# Nanobody substitutions at a DUF3221 protein interface

A leucine in a target loop sits where the nanobody's CDR2 and CDR3 loops converge. The target is a DUF3221 domain-containing protein from Bacillales, possibly just one domain of it. Every structure and binding effect here is computed; none is measured.

Target sequence: MKKLLTLFVAWSFLIAGCGQEQANDLEDQDSTSKQQEGIIVDIRETQDGRSQILVVPNISEEDISNKKEDELLNLAQEKEGAYYGFETSKYKELEVGAHVIVYWDGAQLDSDPPQRGIEKIDVVPK

Starting nanobody: EVQLVESGGGLVQPGRSLTLSCAASGFTSSIDLMGWYRQAPGKQRELVALITGGSTYYADSVKGRFTISRDNAKNSIYLQMNSLRPEDTALYYCAKIDGFFFSTSPEDYDYWGQGTQVTVSS

Folding the sequences together gives this model.
């Protein structure tokens, strides 16, 4: 029940057959269905005008200081971090060490860390 | 210039299998995101499956029945469709984003094929 309702059935009903025909139009439009709060530990920008950030939850800015790329990847795997891709022009001022909340639609590649798109990114003020 | 050419569509009975192929020409990379969308008559185009670097994504409606794979030497991806149902009837499109970039939004895809028709009917 819960696992199959995560993506498109977030309201509390069982197959009660209530007149929720209009709910079909809402299941994939909820832009707040998934979020992750964390610290940006890596930023990559491609020549095609696209960016990718690695966000790791439950760490501080000090936890990433003086770490090499493989150590940051390991930290992300241990803490359940994820990669997030977006068009560079949408978010030009992101920096390593920034505290963010990323909103995404629940779809992800099955890599470790997983790879996700975004719906939006909020930068949390220091 | 990248071109995507789909093949392998056809008419099959429910419960049967079909393999779609998409050959990419032009400049491509093994980390490019490629995948399959489908569009049934009167419906919006929907994501079916994606692959990059061996990592995959499947829509819930096809998970466990469809398998996406990639042959880098042939610059091709495949969609093995098992246990086909009438609701799988659609025009299947191959799509590609340059580089390591994951998206489920059709407007983010740089290249599209012309589509190959799959019809599942008794």
């Amino acid at each position: 029940m819960k696992k199959l309702l995560t993506l498109f059935v977030a309201w509390s009903f069982l197959i009660a057959g209530c007149g929720q025909e209009q709910a079909n139009d809402l299941e994939d439009q909820d832009s707040t269905s998934k979020q992750q709060e964390g610290i940006i530990v890596d930023i990559r920008e491609t020549q095609d005008g696209r960016s990718q950030i690695l966000v790791v939850p439950n760490i501080s800015e000090e936890d990433i200081s003086n770490k090499k790329e493989d150590e940051l990847l390991n930290l992300a795997q241990e803490k359940e971090g994820a990669y997030y891709g977006f068009e560079t022009s949408k978010y030009k001022e992101l920096e390593v060490g920034a505290h963010v909340i990323v909103y995404w639609d629940g779809a992800q590649l099955d890599s470790d860390p997983p790879q996700r798109g975004i719906e939006k990114i909020d930068v949390v003020p220091k | 210039e990248v071109q995507l050419v789909e093949s392998g569509g056809g008419l099959v009975q429910p419960g049967r299998s079909l393999t779609l192929s998409c050959a990419a020409s032009g400049f491509t990379s093994s980390i490019d995101l490629m995948g399959w969308y489908r569009q049934a008559p009167g419906k919006q185009r929907e994501l079916v499956a994606l692959i990059t670097g061996g990592s995959t994504y499947y829509a819930d409606s096809v998970k466990g029945r469809f398998t996406i794979s990639r042959d880098n030497a042939k610059n091709s991806i495949y969609l093995q469709m098992n246990s086909l149902r009438p609701e799988d009837t659609a025009l299947y499109y191959c799509a590609k984003i340059d580089g390591f970039f994951f998206s489920t939004s059709p407007e983010d895809y740089d290249y599209w094929g012309q589509g190959t028709q799959v019809t599942v009917s008794s």

Numbering is sequential along each chain, with no antibody scheme. Each step modifies the working design, the best binder so far, and only improvements carry forward.

## Step 1: p.Thr52Asp and p.Asp108Gly

Problem: Binder Thr52 (CDR2) rests on target Leu109. Binder Asp108 (CDR3) hydrogen-bonds through its backbone to target Arg50 and lies near target Glu87. Rate the pair: helps, hurts, or neutral?

Solution: Hurts, by prediction, and no reliable pose emerges. A charge beside leucine or a more flexible CDR3 could be responsible.

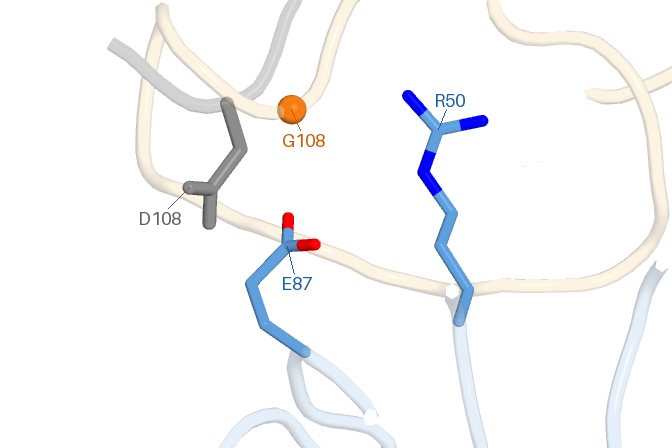
The p.Asp108Gly site, with the old residue gray, the new orange, and target Arg50 and Glu87 blue. The close-ups each come from a single predicted structure, whose polar contacts are dashed; the text goes by what most predictions agree on, which may be fewer bonds.

## Step 2: p.Thr56Leu and p.Phe102Tyr

Problem: Binder Thr56 (CDR2) hydrogen-bonds to target Asp110 through backbone and side chain. Binder Phe102 (CDR3) nestles among target Ala107, Gln108, Leu109, Gln115 and Arg116. Should I expect these substitutions to leave binding intact, or change it?

Solution: Expect a large change for the worse, with no trustworthy pose. Tyrosine's hydroxyl may crowd the patch, but neither substitution is isolated.

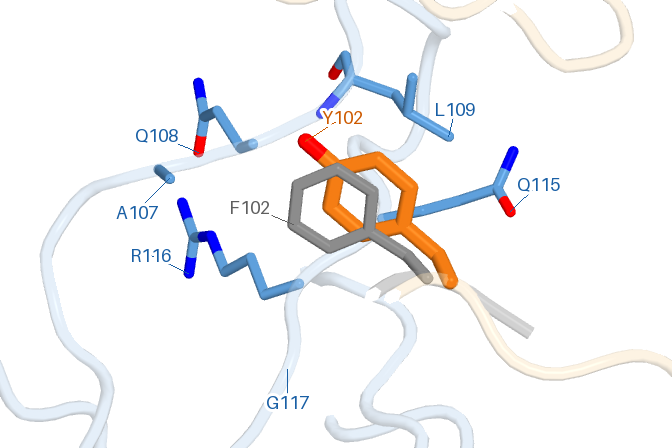
Here p.Phe102Tyr is overlaid on the earlier pose, beside target Leu109 and Gln115.

## Step 3: p.Phe100Lys

Problem: Binder Phe100 (CDR3) leans against target Gln52 and Gln115. Judge the lysine variant: does binding drop?

Solution: Yes, predicted binding drops, and the pose is uncertain. In this background, lysine apparently cannot replace the ring's packing.

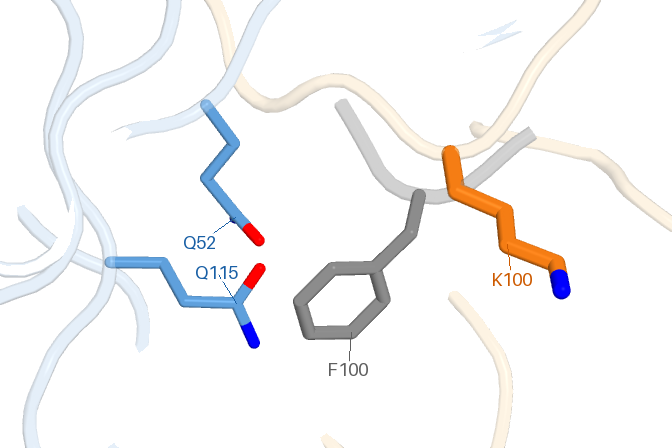
The p.Phe100Lys site with target Gln52 and Gln115.

## Step 4: p.Phe102Leu and p.Thr104Val

Problem: Binder Phe102 occupies the patch around target Leu109, while binder Thr104 (CDR3) hydrogen-bonds to target Asp105. Explain whether this variant gains or loses affinity.

Solution: It loses much of its predicted affinity and cannot be placed reliably. Valine lacks threonine's hydroxyl, and branched leucine may fit poorly; either could matter.

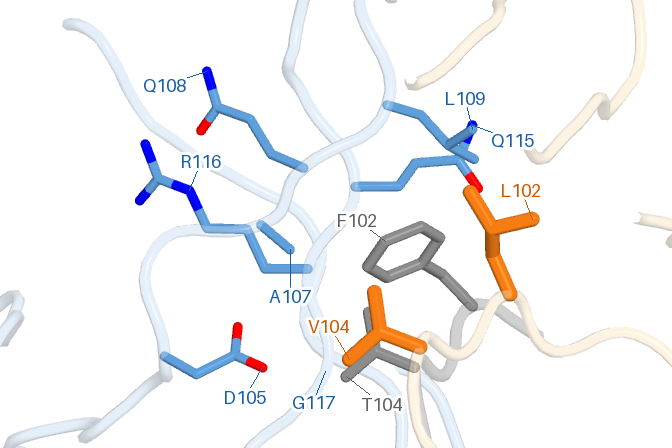
Both p.Phe102Leu and p.Thr104Val are overlaid on the earlier pose, near target Asp105, Leu109 and Gln115.

## Step 5: p.Thr52Ser

Problem: Binder Thr52 presses against target Leu109. Rate the removal of its methyl group: helps, hurts, or neutral?

Solution: Helps, in the model, so Ser52 joins the working design. It only grazes target Leu109, but binder Leu33 now meets that leucine and binder Phe100 reaches target Arg44. The smaller side chain may let the surfaces settle together.

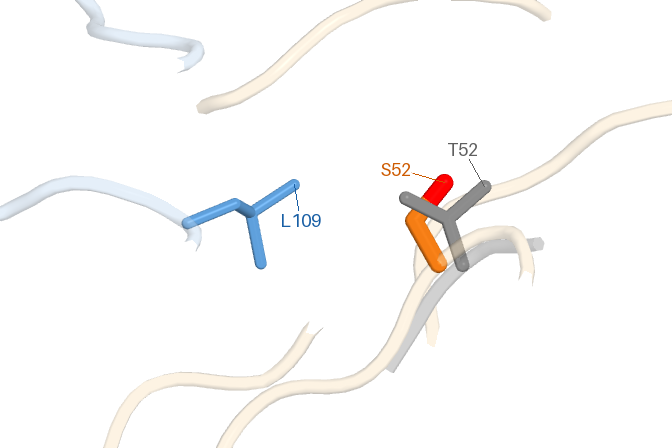
The p.Thr52Ser site beside target Leu109.

## Step 6: p.Tyr57Trp and p.Asp98Asn

Problem: Binder Tyr57 (CDR2) lies against target Ala107 and Gln108. The backbone of binder Asp98 (CDR3) hydrogen-bonds to target Arg50. Should I expect binding to stay intact, or change?

Solution: Expect it to stay about intact; neither substitution is kept. Trp57 covers the same residues, suggesting another aromatic ring can serve. Asn98 trades the Arg50 bond for packing and a hydrogen bond with target Asp48.

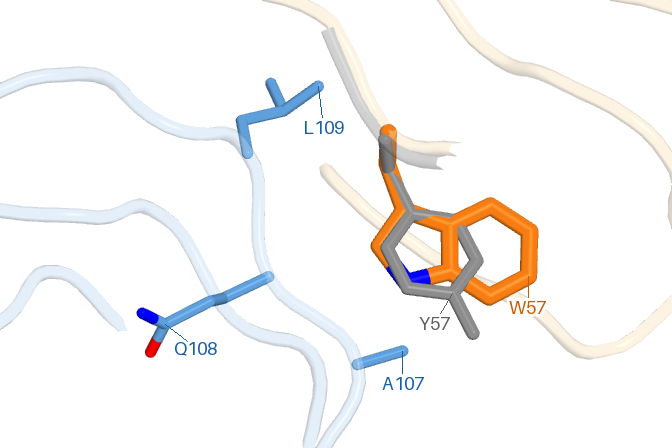
The p.Tyr57Trp site with target Ala107, Gln108 and Leu109.

## Step 7: p.Tyr57Gln and p.Phe102Leu

Problem: Binder Tyr57 and Phe102 both contact target Ala107 and Gln108. Judge this variant: does binding drop?

Solution: Yes, computed binding drops steeply, leaving no dependable pose. Removing both rings probably strips packing from this target loop, though their shares cannot be separated.

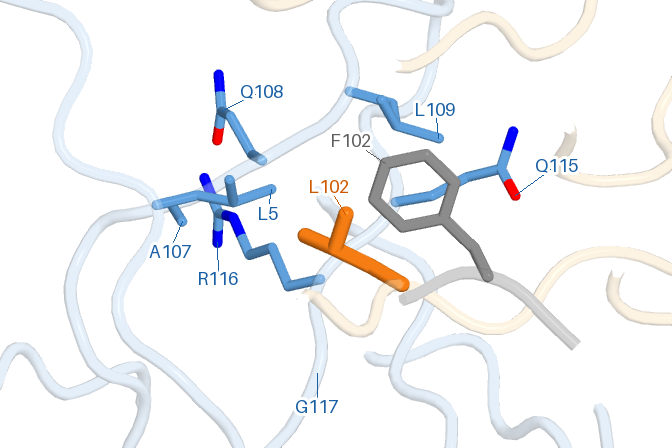
The p.Phe102Leu site with target Ala107, Leu109 and Arg116.

## Step 8: p.Tyr57Asn and p.Thr104Phe

Problem: Binder Tyr57 covers target Ala107 and Gln108, and binder Thr104 hydrogen-bonds to target Asp105. Explain whether this variant gains or loses affinity against the working design.

Solution: It loses heavily in predicted affinity, and its placement is unclear. Asparagine may cover too little surface, while phenylalanine brings bulk without a hydrogen-bonding group.

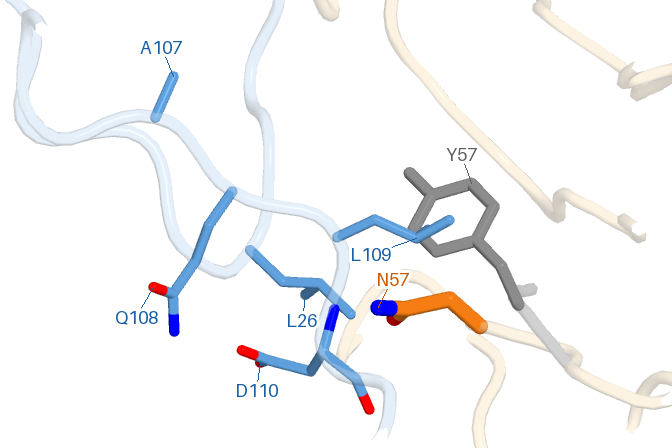
The p.Tyr57Asn site with target Ala107 through Asp110.

## Step 9: p.Tyr57Lys and p.Asp108Ala

Problem: Binder Tyr57 meets target Ala107 and Gln108. Binder Asp108, near like-charged target Glu87, makes a backbone hydrogen bond to target Arg50. Rate the pair: helps, hurts, or neutral?

Solution: Hurts greatly, by prediction, with no credible pose. Any relief of charge repulsion seems outweighed, perhaps by loss of the ring.

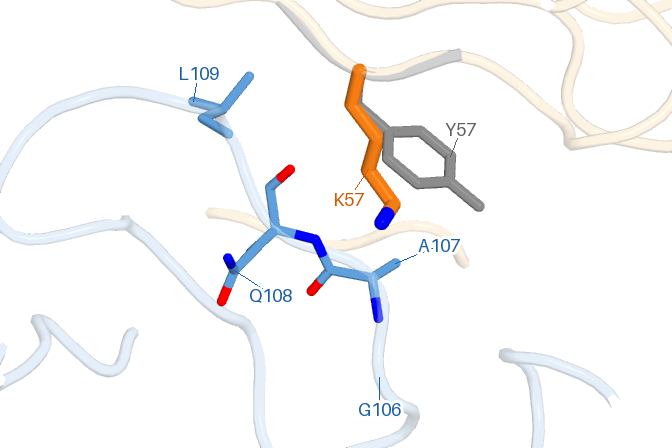
Here p.Tyr57Lys is overlaid on the earlier pose, beside target Gly106 through Leu109.

## Step 10: p.Phe102Met and p.Asp110Glu

Problem: Binder Phe102 touches target Ala107, Gln108, Leu109, Gln115 and Arg116. Binder Asp110 (CDR3) forms a salt bridge with target Arg50. Should I expect binding to stay intact, or change?

Solution: Expect a change for the better; both enter the working design. Met102 keeps the same neighbours and Glu110 keeps the bridge. Binder Phe101 gains contact with target Glu87, while binder Asp108 leaves that charge and loses its Arg50 bond. Methionine's flexibility, glutamate's reach, or both may improve the fit.

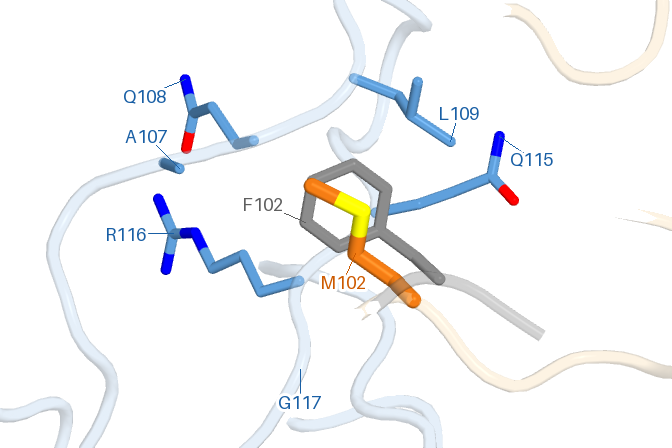
The p.Phe102Met site among target Ala107, Leu109, Gln115 and Arg116.

## Step 11: p.Phe100Lys and p.Ser105Lys

Problem: Binder Phe100 now touches target Arg44, Thr46 and Gln52, while binder Ser105 (CDR3) has no consistent partner. Judge the double-lysine variant: does binding drop?

Solution: No, predicted binding climbs, and both lysines are kept. Lys100 contacts target Gln115 and hydrogen-bonds through its backbone to target Thr46. Lys105 bonds to the backbone of target Ile118, despite nearby target Lys90. Target Glu87 loses binder Phe101 and again neighbours binder Asp108. Since p.Phe100Lys alone fares worse in step 3, the difference may come from Lys105 or from the substitutions adopted since.

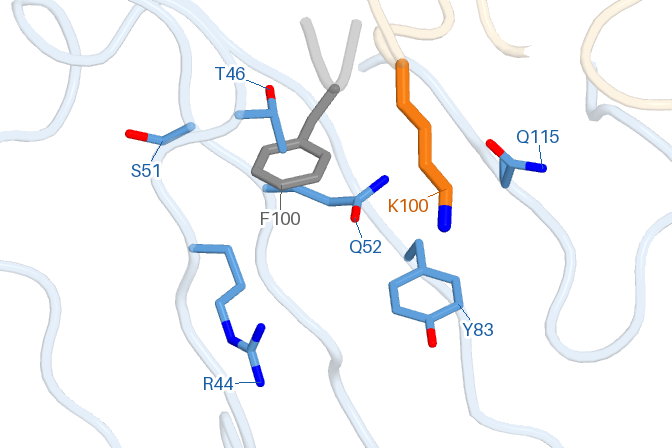
The p.Phe100Lys site with target Arg44, Thr46, Gln52 and Gln115.

## Step 12: p.Tyr57Leu

Problem: Binder Tyr57 still rests on target Ala107 and Gln108. Explain whether the leucine variant gains or loses affinity.

Solution: It loses modelled affinity. Leu57 keeps both contacts and adds target Leu109, while binder Lys100 leaves target Gln115. A flat ring probably suits this surface better than a branched hydrocarbon.

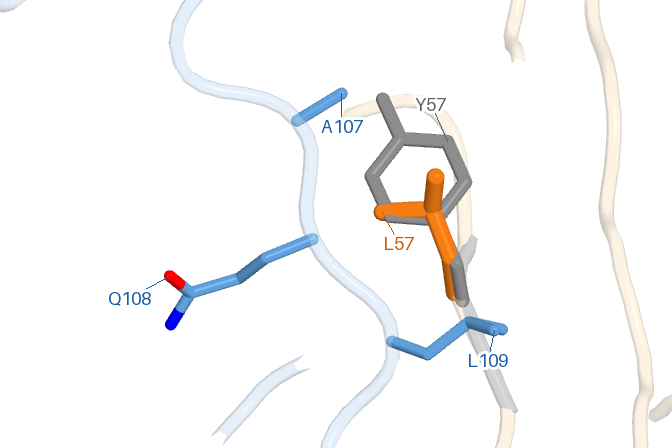
The p.Tyr57Leu site with target Ala107, Gln108 and Leu109.

## Step 13: p.Thr56Lys

Problem: Binder Thr56 holds target Asp110 through backbone and side-chain hydrogen bonds. Rate lysine here: helps, hurts, or neutral?

Solution: Roughly neutral, by prediction, so Thr56 stays. The backbone bonds survive without the side-chain bond, suggesting the hydroxyl is dispensable. Elsewhere, binder Asp98 nears target Asp48 and binder Lys100 loses target Gln115.

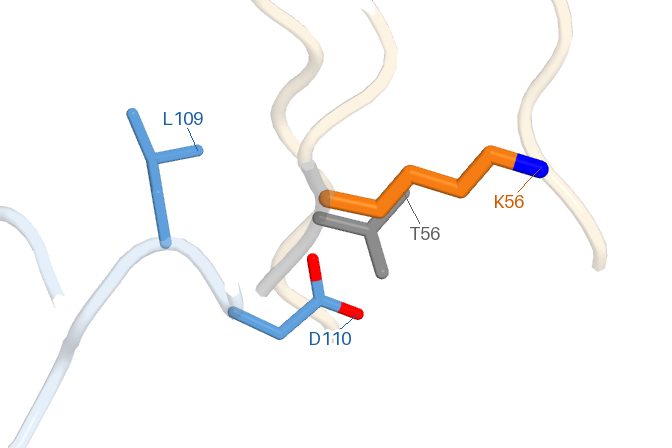
The p.Thr56Lys site beside target Leu109 and Asp110.

## Step 14: p.Leu50Trp

Problem: Binder Leu50 (CDR2) just brushes target Leu109. Should I expect tryptophan to leave binding intact, or change it?

Solution: Expect a change much for the worse, with no convincing pose. A light contact need not mean spare room, and the indole probably crowds the interface.

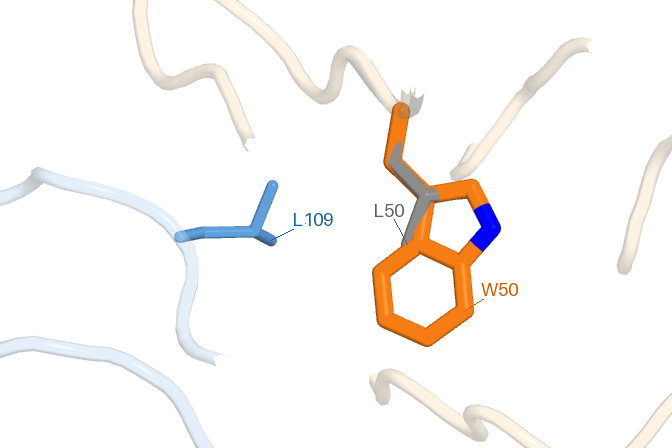
Here p.Leu50Trp is overlaid on the earlier pose, beside target Leu109.

## Step 15: p.Asp98Ser

Problem: Binder Asp98 hydrogen-bonds through its backbone to target Arg50. Judge the serine variant: does binding drop?

Solution: No, computed binding holds about steady, and Asp98 stays. Serine makes the same bond, so the carboxylate appears unnecessary. Binder Lys100 again loses target Gln115.

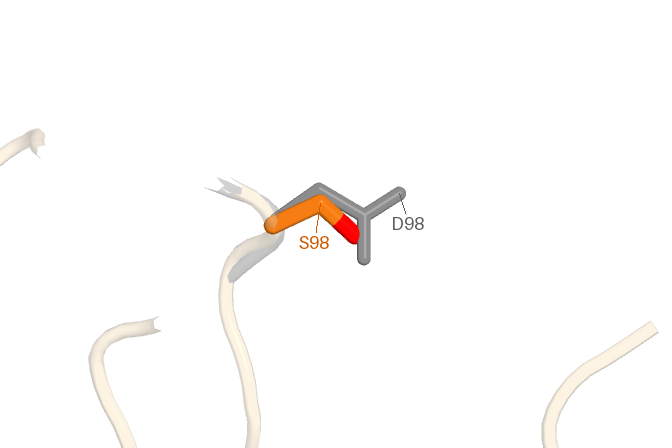
The p.Asp98Ser site, with the old binder overlaid on the new pose.

## Step 16: p.Tyr57Gln

Problem: The ring of binder Tyr57 contacts target Ala107 and Gln108. Explain whether the glutamine variant gains or loses affinity.

Solution: It loses a great deal of predicted affinity, and no reliable pose remains. A flexible amide probably cannot replace the aromatic surface. This substitution could also account for step 7, leaving the effect of p.Phe102Leu unresolved.

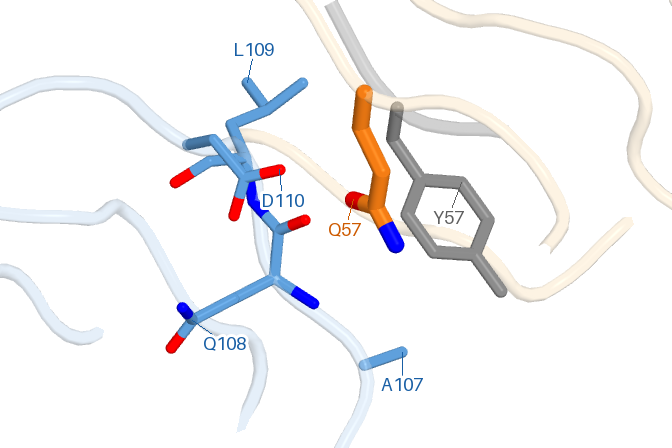
The p.Tyr57Gln site with target Ala107 through Asp110.

## The final design

The best design comes from step 11 and carries p.Thr52Ser, p.Phe100Lys, p.Phe102Met, p.Ser105Lys and p.Asp110Glu. It is predicted to bind far better than the start, with a confidently modelled interface.

Final sequence: EVQLVESGGGLVQPGRSLTLSCAASGFTSSIDLMGWYRQAPGKQRELVALISGGSTYYADSVKGRFTISRDNAKNSIYLQMNSLRPEDTALYYCAKIDGKFMSTKPEDYEYWGQGTQVTVSS

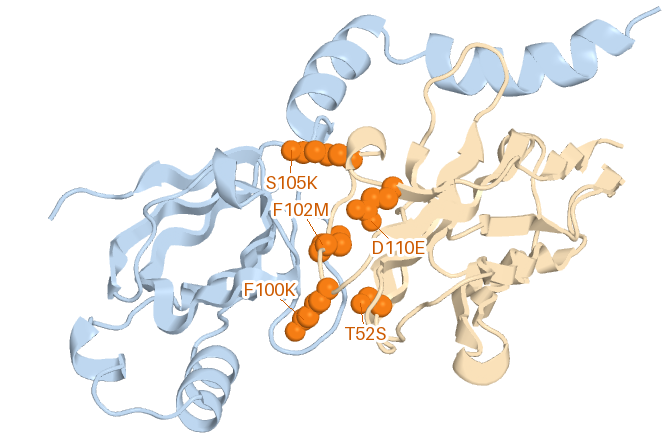
The final complex, with the target pale blue, the binder pale orange and substituted side chains as orange spheres.

## What this target wants

In the binder's CDR2, the predictions favor an aromatic ring at 57 against target Ala107 and Gln108, and a small, neutral residue at 52 beside target Leu109. Position 56 appears to hold target Asp110 mainly through its backbone.

In CDR3, the favored arrangement sets Phe101 against target Arg50, Gly85 and Phe86, Met102 in the patch around target Leu109, and Thr104 beside target Asp105. An acid at binder 110 bridges to target Arg50, and binder Lys100 and Lys105 reach target Thr46 and Ile118, respectively. The CDR3 gains are supported only as pairs, and position 98 seems tolerant.

The predictions argue against tryptophan at binder 50, nonaromatic residues at 57, and Lys100 alone in the starting sequence. Charge at 52, tyrosine or leucine at 102, hydrophobic residues at 104, and glycine or alanine at 108 are also suspect, though none is tested alone.